# Fitting a nanobody to the helical face of VapC

The site on the bacterial ribonuclease VapC posed a mixed chemical problem. Its helices displayed leucine, isoleucine, methionine and aromatic side chains beside glutamines and a cluster of arginines. A binder had to cover the greasy surface without leaving those polar groups short of water or hydrogen-bond partners.

Target sequence: MYLLDTNVVSELRRASRADPRVLAWAHGVPTAALFISVITLLELEKGVLLAERRDPIQGAMLRAWLSGQVEPSFADRTLVIDAATAKRCAALHVPNPRPDRDSLIAATALEHGFAVVTRNVADFAGTGVAVLDPWLS

Starting nanobody: QVQLQESGGGLVQAGGSLRLSCAASGTTFPPLAMGWYRQAPGKERELVAGILLDGSAGYADSVKSRFTISRDNAKNTVYLQMNSLKPEDTAVYYCAAPVPTPLPGFYWGQGTQVTVSS

Predicted complex (target, then binder):
Amino acid sequence: MYLLDTNVVSELRRASRADPRVLAWAHGVPTAALFISVITLLELEKGVLLAERRDPIQGAMLRAWLSGQVEPSFADRTLVIDAATAKRCAALHVPNPRPDRDSLIAATALEHGFAVVTRNVADFAGTGVAVLDPWLS
Amino acid sequence: QVQLQESGGGLVQAGGSLRLSCAASGTTFPPLAMGWYRQAPGKERELVAGILLDGSAGYADSVKSRFTISRDNAKNTVYLQMNSLKPEDTAVYYCAAPVPTPLPGFYWGQGTQVTVSS
């Protein structure tokens, strides 16, 4: 089971223009094994809201993608942050703090026994989470 | 498999017109939005026109009043009517849409060349 970081979902948005290694990895994994965090949903929604303010037609295209494709595709596979995940996340900040988004994603994956799929492997170093970089063949 | 296919490009003199078509296949559900993008040599791909499922349309400032986007949802096809073409409109034109698939993404056509000579 895999927890997709935001940069993987954004790469998949490019579809035929996406890195061929990322596409091959994603097509080789059962769809039922692919999950996202509410933190990724937050980041994608923020990006769409910013686009809607600056370029309404580009924003509408991204909204159609997020609301029409991403959200329905992950409706049953979007992981929340509950109390147990929050406590696990707190432990990742002691003794050494790290960016909140990284620790929340790592804690979510650890709570479920999932691997994090990301381009930014170093962001998860020292968390104990299994990390996969689909840009590496 | 979802595929988008552009047609209607070509060589035209400045002030002329072209009509581009983009047909979607491999899906029975019309996308919530479809768009035309263009990419000139050495430049980034840019959105020039978009259309929503309800027919609401928008345009880049550089093409406003000259280009008209429309869609035929029964045929899963979007059109771009390009009037009063300028040499600056020379580019490869791509259609794109978020279509219903197991992996969410924008699907892109192969592109059609539009060349506007002075």

All structures were computed, and every effect on binding was a prediction drawn from them rather than a measurement. Residues were numbered sequentially along each chain, not by an antibody scheme. Each mutant of the binder was compared with the baseline, the best design up to that point.

## 1. L32I+G58H+L103I

Binder Leu32 in CDR1 grazed target Ala64 and Gly68, Gly58 in CDR2 grazed target Ile57, and Leu103 in CDR3 rested on target Ala26 and His27. Engineered into the baseline, the mutations were predicted to loosen binding. No reliable pose emerged, so contacts could not explain the loss, and the starting design was kept.

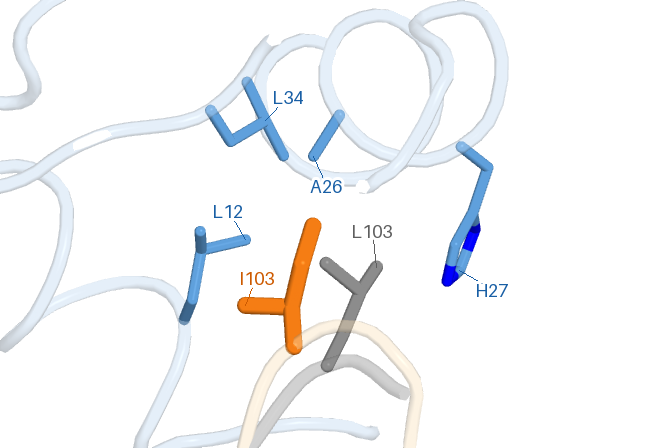
L103I is shown near target Leu12, Ala26, His27 and Leu34, with the old side chain gray, the new one orange and target residues blue. Dashes in these pictures mark polar contacts in a single prediction; the text counts only contacts that most of the models share.

## 2. L32M+A33F+V99Y

In CDR1, Ala33 sat against target Met61 and Leu32 skimmed target Ala64 and Gly68, while Val99 in CDR3 brushed target Gln69. Introduced into the binder, the mutations severely compromised predicted affinity and were dropped. The mutant could not be placed with confidence. The added aromatic rings may have crowded the interface.

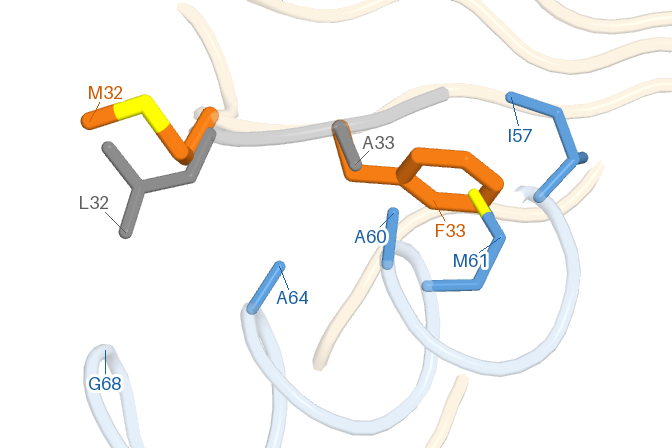
A33F and L32M are overlaid on the baseline pose beside target Ile57, Ala60, Met61, Ala64 and Gly68.

## 3. G50A+P98V+F106W

Gly50 in CDR2 lay just within reach of target Ile57. In CDR3, Pro98 met target Ala64 and Trp65, while Phe106 nestled among target Arg13, Met61, Leu62 and Trp65, its backbone hydrogen-bonded to that of Arg13. With these mutations made, binding was expected to be better, and the mutant became the baseline.

Ala50 reached target Met61, Val98 added target Gln69, and Trp106 kept the phenylalanine's contacts. A new methyl group and a broader ring plausibly buried more nonpolar surface, although no mutation was tested alone.

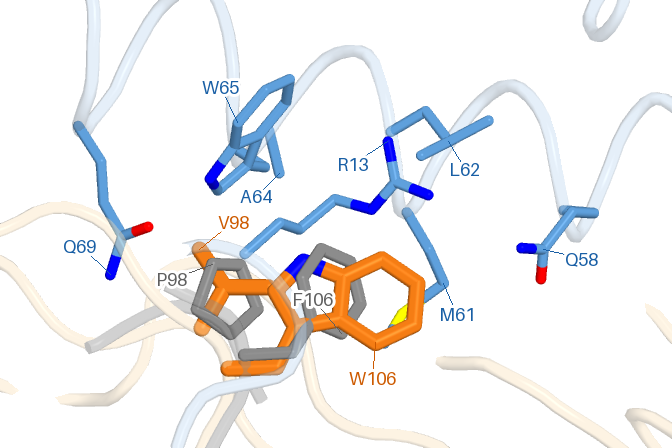
F106W and P98V are shown with target Arg13, Met61, Leu62, Ala64, Trp65 and Gln69.

## 4. L52I+G58V+A96F

Binder Leu52 and Gly58 in CDR2 and Ala96 in CDR3 made only glancing contact with target Ala60, Ile57 and Met61, respectively. The mutations were predicted to weaken binding greatly, and the baseline stood. No dependable pose was available to show why, but light contact may not have meant room for a phenyl ring or extra branching.

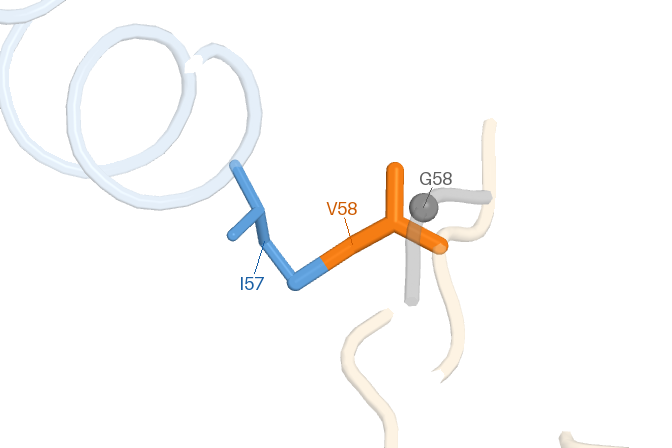
G58V is shown beside target Ile57.

## 5. Y59L+V99I+G105L

Tyr59 in CDR2 brushed target Ile57, and the CDR3 backbone at Val99 and Gly105 hydrogen-bonded to target Gln69. The predicted change in binding was negligible, and the mutations were not kept.

Both bonds survived, as backbone bonds can when side chains change, and Leu59 stayed peripheral. Leu105 gained target Leu12 and Ala15, while binder Pro104 traded target Gln69 and Ser73 for Leu12 and Trp65. The loop appeared to rearrange without net benefit.

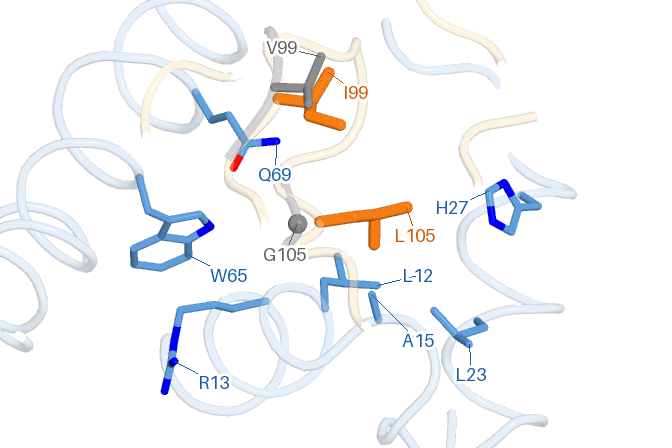
G105L and V99I are shown with target Leu12, Ala15, Trp65 and Gln69.

## 6. F29S+P104Y+G105N

Phe29 in CDR1 had no lasting partner. Binder Pro104 lay against target Gln69, Val70, Ser73 and Phe74, and the Gly105 backbone bonded to that glutamine. Built into the baseline, the mutations loosened modelled binding sharply and were discarded. The pose was uncertain, though replacing a compact, rigid proline with tyrosine could have distorted CDR3.

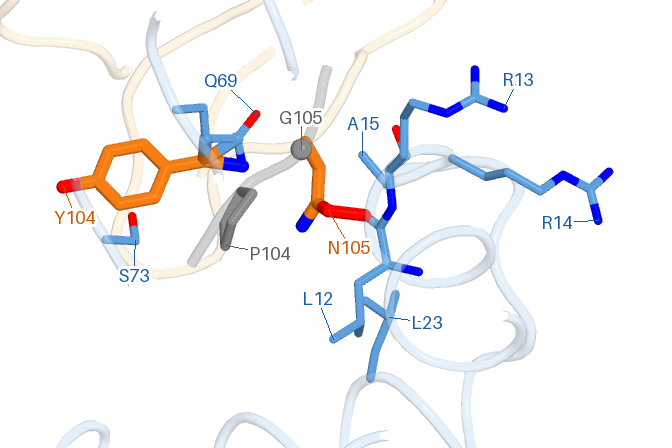
P104Y and G105N are shown near target Leu12, Arg13, Ala15, Gln69 and Ser73.

## 7. P100R+P104N

Of these CDR3 prolines, Pro100 made no persistent contact, while Pro104 covered target Gln69, Val70, Ser73 and Phe74. Introduced together, the mutations improved predicted affinity and were carried forward.

Arg100 hydrogen-bonded to the backbone of target Gly68, and Asn104 to target His27 and the Leu12 backbone. The bonds to target Gln69 moved from binder positions 99 and 105 to 101 and 103. Removing the prolines may have let the loop settle against new polar partners.

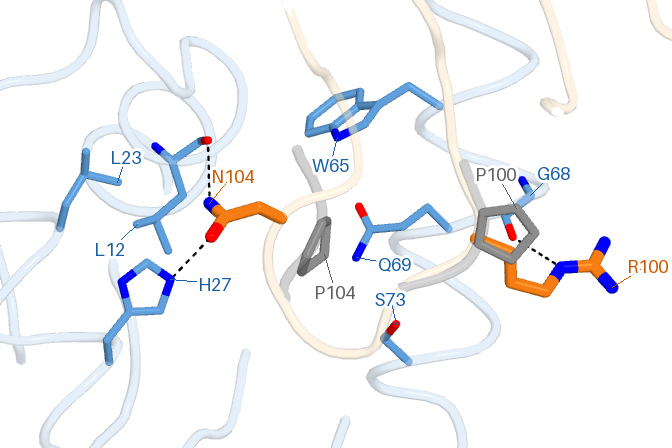
P104N and P100R are shown with target Leu12, His27, Gly68 and Gln69.

## 8. P102S+L103W+N104P

In CDR3, the Pro102 backbone bonded to target Ser73. Leu103 leaned on target Ala26 and His27 and bonded through its backbone to target Gln69, while Asn104 bridged target Leu12 and His27. Once the mutations were made, binding was expected to be better, and this mutant became the baseline.

Trp103 lay against target Phe74, and the restored Pro104 met target Leu12 and made a backbone bond to target Trp65. Ser102 only skimmed target Gln69, but framework Trp108 gained a bond to the target's Arg14 backbone. Aromatic packing may have helped outweigh the lost asparagine bonds.

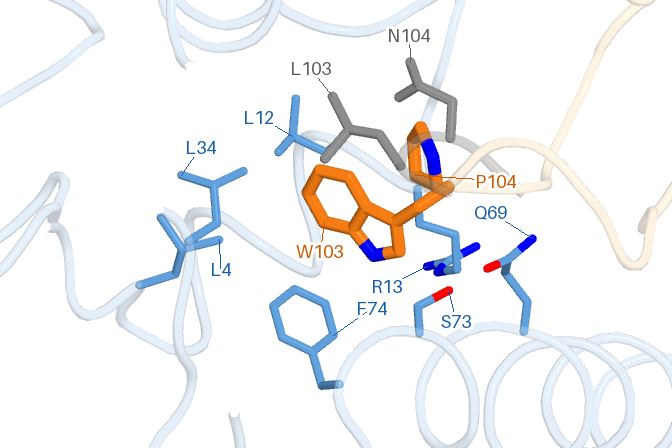
L103W and N104P are shown with target Leu4, Leu12, Leu34, Ser73 and Phe74.

## 9. Y59Q+V99I+P104D

Binder Tyr59 grazed target Ile57, the Val99 backbone bonded to target Gln69, and Pro104 engaged target Leu12 and Trp65. The mutations were predicted to weaken binding substantially and were set aside.

Gln59 lost contact, Ile99 lost the backbone bond, and Asp104 made only faint contacts. Binder Trp103 also left target Phe74. Since V99I had been tolerated in mutant 5, a likelier cause was the carboxylate, costly to strip of water beside a leucine.

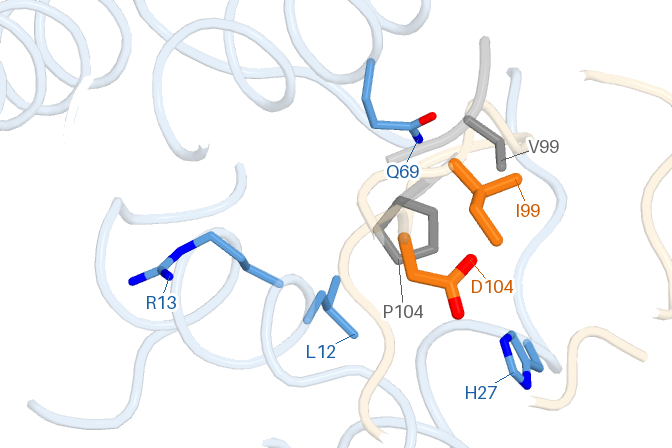
P104D and V99I are shown with target Leu12, Arg13, His27 and Gln69.

## 10. G58V+V99R+S102P

Binder Gly58 skimmed target Ile57, while target Gln69 bonded to the binder's Val99 backbone and brushed its Ser102. The computed change in binding was a large decrease, so the baseline stayed.

Val58 gained packing against target Ile57, but Arg99 lost the backbone bond, and Pro102 remained marginal. The long, charged arginine or the stiffer proline may have unsettled CDR3.

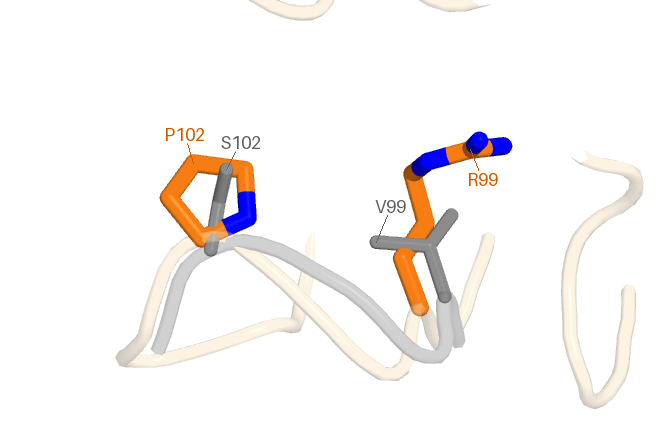
S102P and V99R are shown with no target residue close enough to draw.

## 11. G58L+V99G+T101S

Binder Gly58 still scarcely reached target Ile57, and the backbones of Val99 and Thr101 bonded to target Gln69. Engineered into the baseline, the mutations tightened predicted binding and were retained.

Leu58 and binder Ala50 now both pressed on target Ile57, while Gly99 and Ser101 kept their bonds. Binder Trp103 added target Trp65 and Trp106 added target Ala15, though Val98 left target Ala64 and Arg100 lost a bond to target Gln69. Leucine suited its aliphatic neighbor, and smaller CDR3 side chains perhaps let the tryptophans seat more closely.

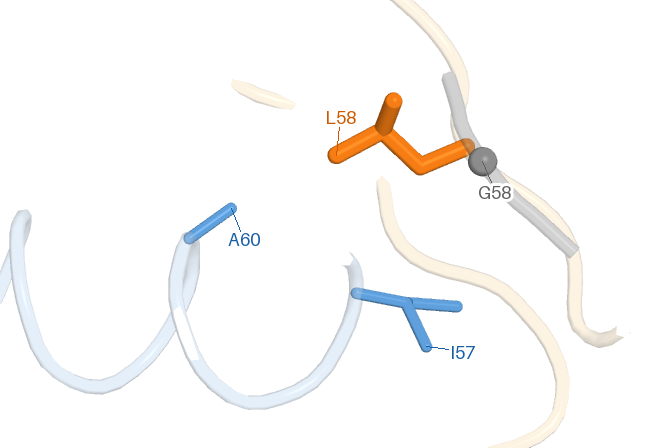
G58L is shown beside target Ile57 and Ala60.

## 12. L52T+S102P+W106F

Binder Leu52 and Ser102 lightly touched target Ala60 and Gln69, respectively, and Trp106 covered target Arg13, Ala15, Met61 and Trp65. Introduced into the binder, the mutations gave a much poorer computed affinity and were dropped.

Thr52 and Pro102 held no contact. Phe106 recovered its original partners but missed target Ala15, and packing lapsed between binder Ala50 and target Ile57 and between binder Trp103 and target Trp65. Such scattered losses suggested that the whole nanobody had shifted.

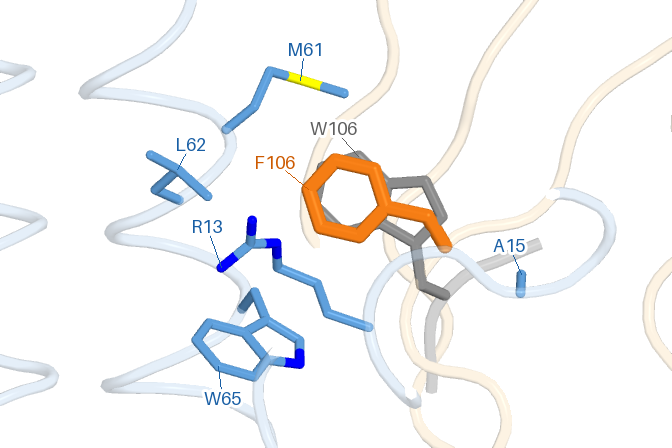
W106F is shown among target Arg13, Ala15, Met61, Leu62 and Trp65.

## 13. Y59H+G99Y+S102N

Binder Tyr59 brushed target Ile57, the Gly99 backbone bonded to target Gln69, and Ser102 grazed the same glutamine. With these mutations, binding was expected to be far poorer, and the baseline was kept.

His59 stayed peripheral, Tyr99 kept the bond, and the Asn102 backbone bonded to target Ser73. However, binder Arg45, Ala50 and Ser101 lost interactions with target Arg17, Ile57 and Gln69, respectively. Bulk at position 99 may have displaced the loop, though local contacts did not explain so large a loss.

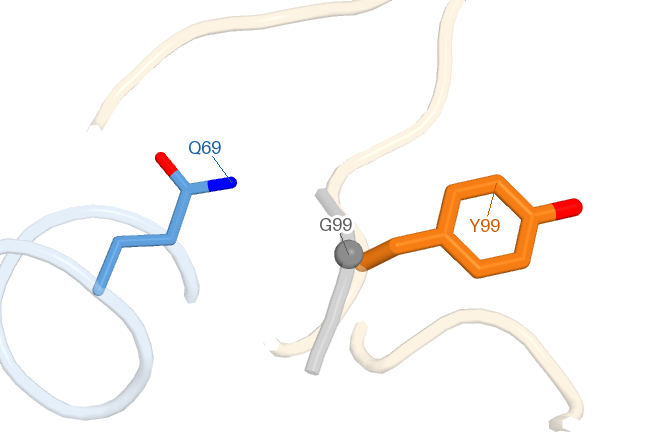
G99Y is shown beside target Gln69.

## 14. A50G+V98I+W106F

Binder Ala50 contacted target Ile57 and Met61, Val98 rested on target Trp65, and Trp106 spanned target Arg13, Ala15, Met61 and Trp65. The mutations were predicted to weaken binding markedly and were not adopted.

Gly50 lost contact and Phe106 missed target Ala15, although Ile98 gained target Met61. As in mutant 12, binder Trp103 left target Trp65 and Arg45 left target Arg17. The repetition implicated the smaller ring at 106 without isolating it.

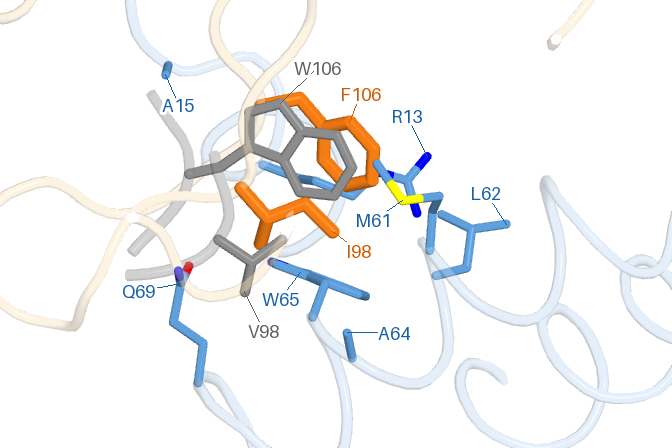
W106F and V98I are shown with target Arg13, Ala15, Met61, Leu62 and Trp65.

## 15. A50M+S102N+P104G

Binder Ala50 sat against target Ile57 and Met61, Ser102 skimmed target Gln69, and Pro104 engaged target Leu12 and Trp65. The predicted change in binding was a steep decrease, leaving the baseline in place. No trustworthy pose was obtained. Methionine might have overfilled the space at 50, or glycine slackened the loop.

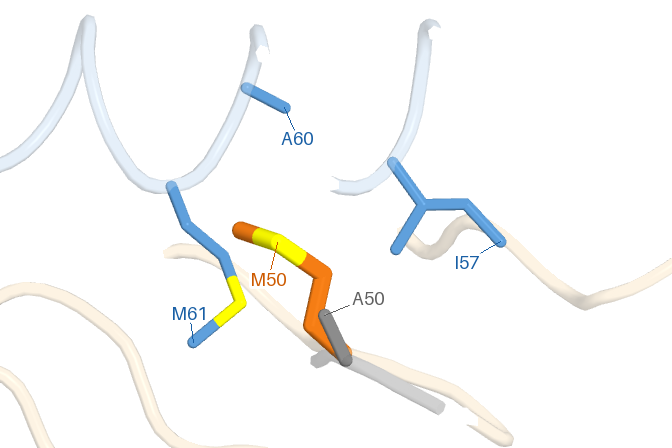
A50M is shown near target Ile57, Ala60 and Met61.

## What the predictions favored

Mutant 11 was the best design overall, with predicted binding far better than the start and a confidently modelled interface. It carried G50A+G58L+P98V+V99G+P100R+T101S+P102S+L103W+F106W.

Final nanobody: QVQLQESGGGLVQAGGSLRLSCAASGTTFPPLAMGWYRQAPGKERELVAAILLDGSALYADSVKSRFTISRDNAKNTVYLQMNSLKPEDTAVYYCAAVGRSSWPGWYWGQGTQVTVSS

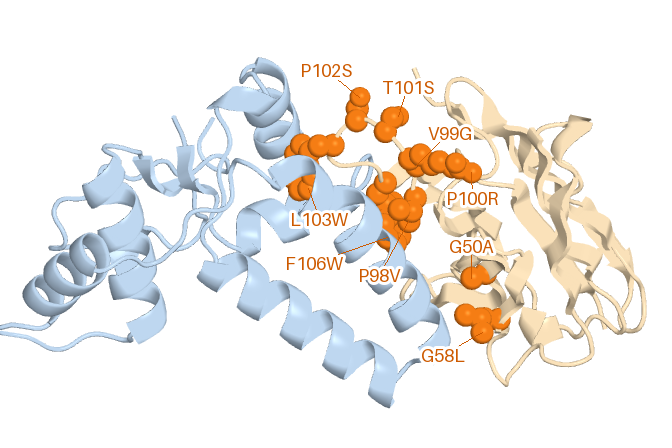
The final complex is shown with the target pale blue, the binder pale orange and side chains that differ from the start as orange spheres.

The predictions favored broad aromatic anchors in CDR3: Trp103 against target Leu12, Trp65, Val70, Ser73 and Phe74, and Trp106 against target Arg13, Ala15, Met61 and Trp65. Compact Val98 and Pro104 packed alongside, while small Gly99 and Ser101 offered backbone bonds to target Gln69. Target Ile57 and Met61 suited an aliphatic cover of binder Leu47, Ala50 and Leu58. Framework Tyr37 and Trp108 supplied hydrogen bonds to target Gln58 and the Arg14 backbone.

Because mutations came in groups, the warnings were tentative. The predictions disfavored combinations with glycine or methionine at binder position 50, tyrosine or arginine at 99, or aspartate, tyrosine or glycine at 104, as well as a return to proline at 102 or phenylalanine at 106. Overall, they favored closely fitted nonpolar side chains on a loop whose backbone could still satisfy target Gln69.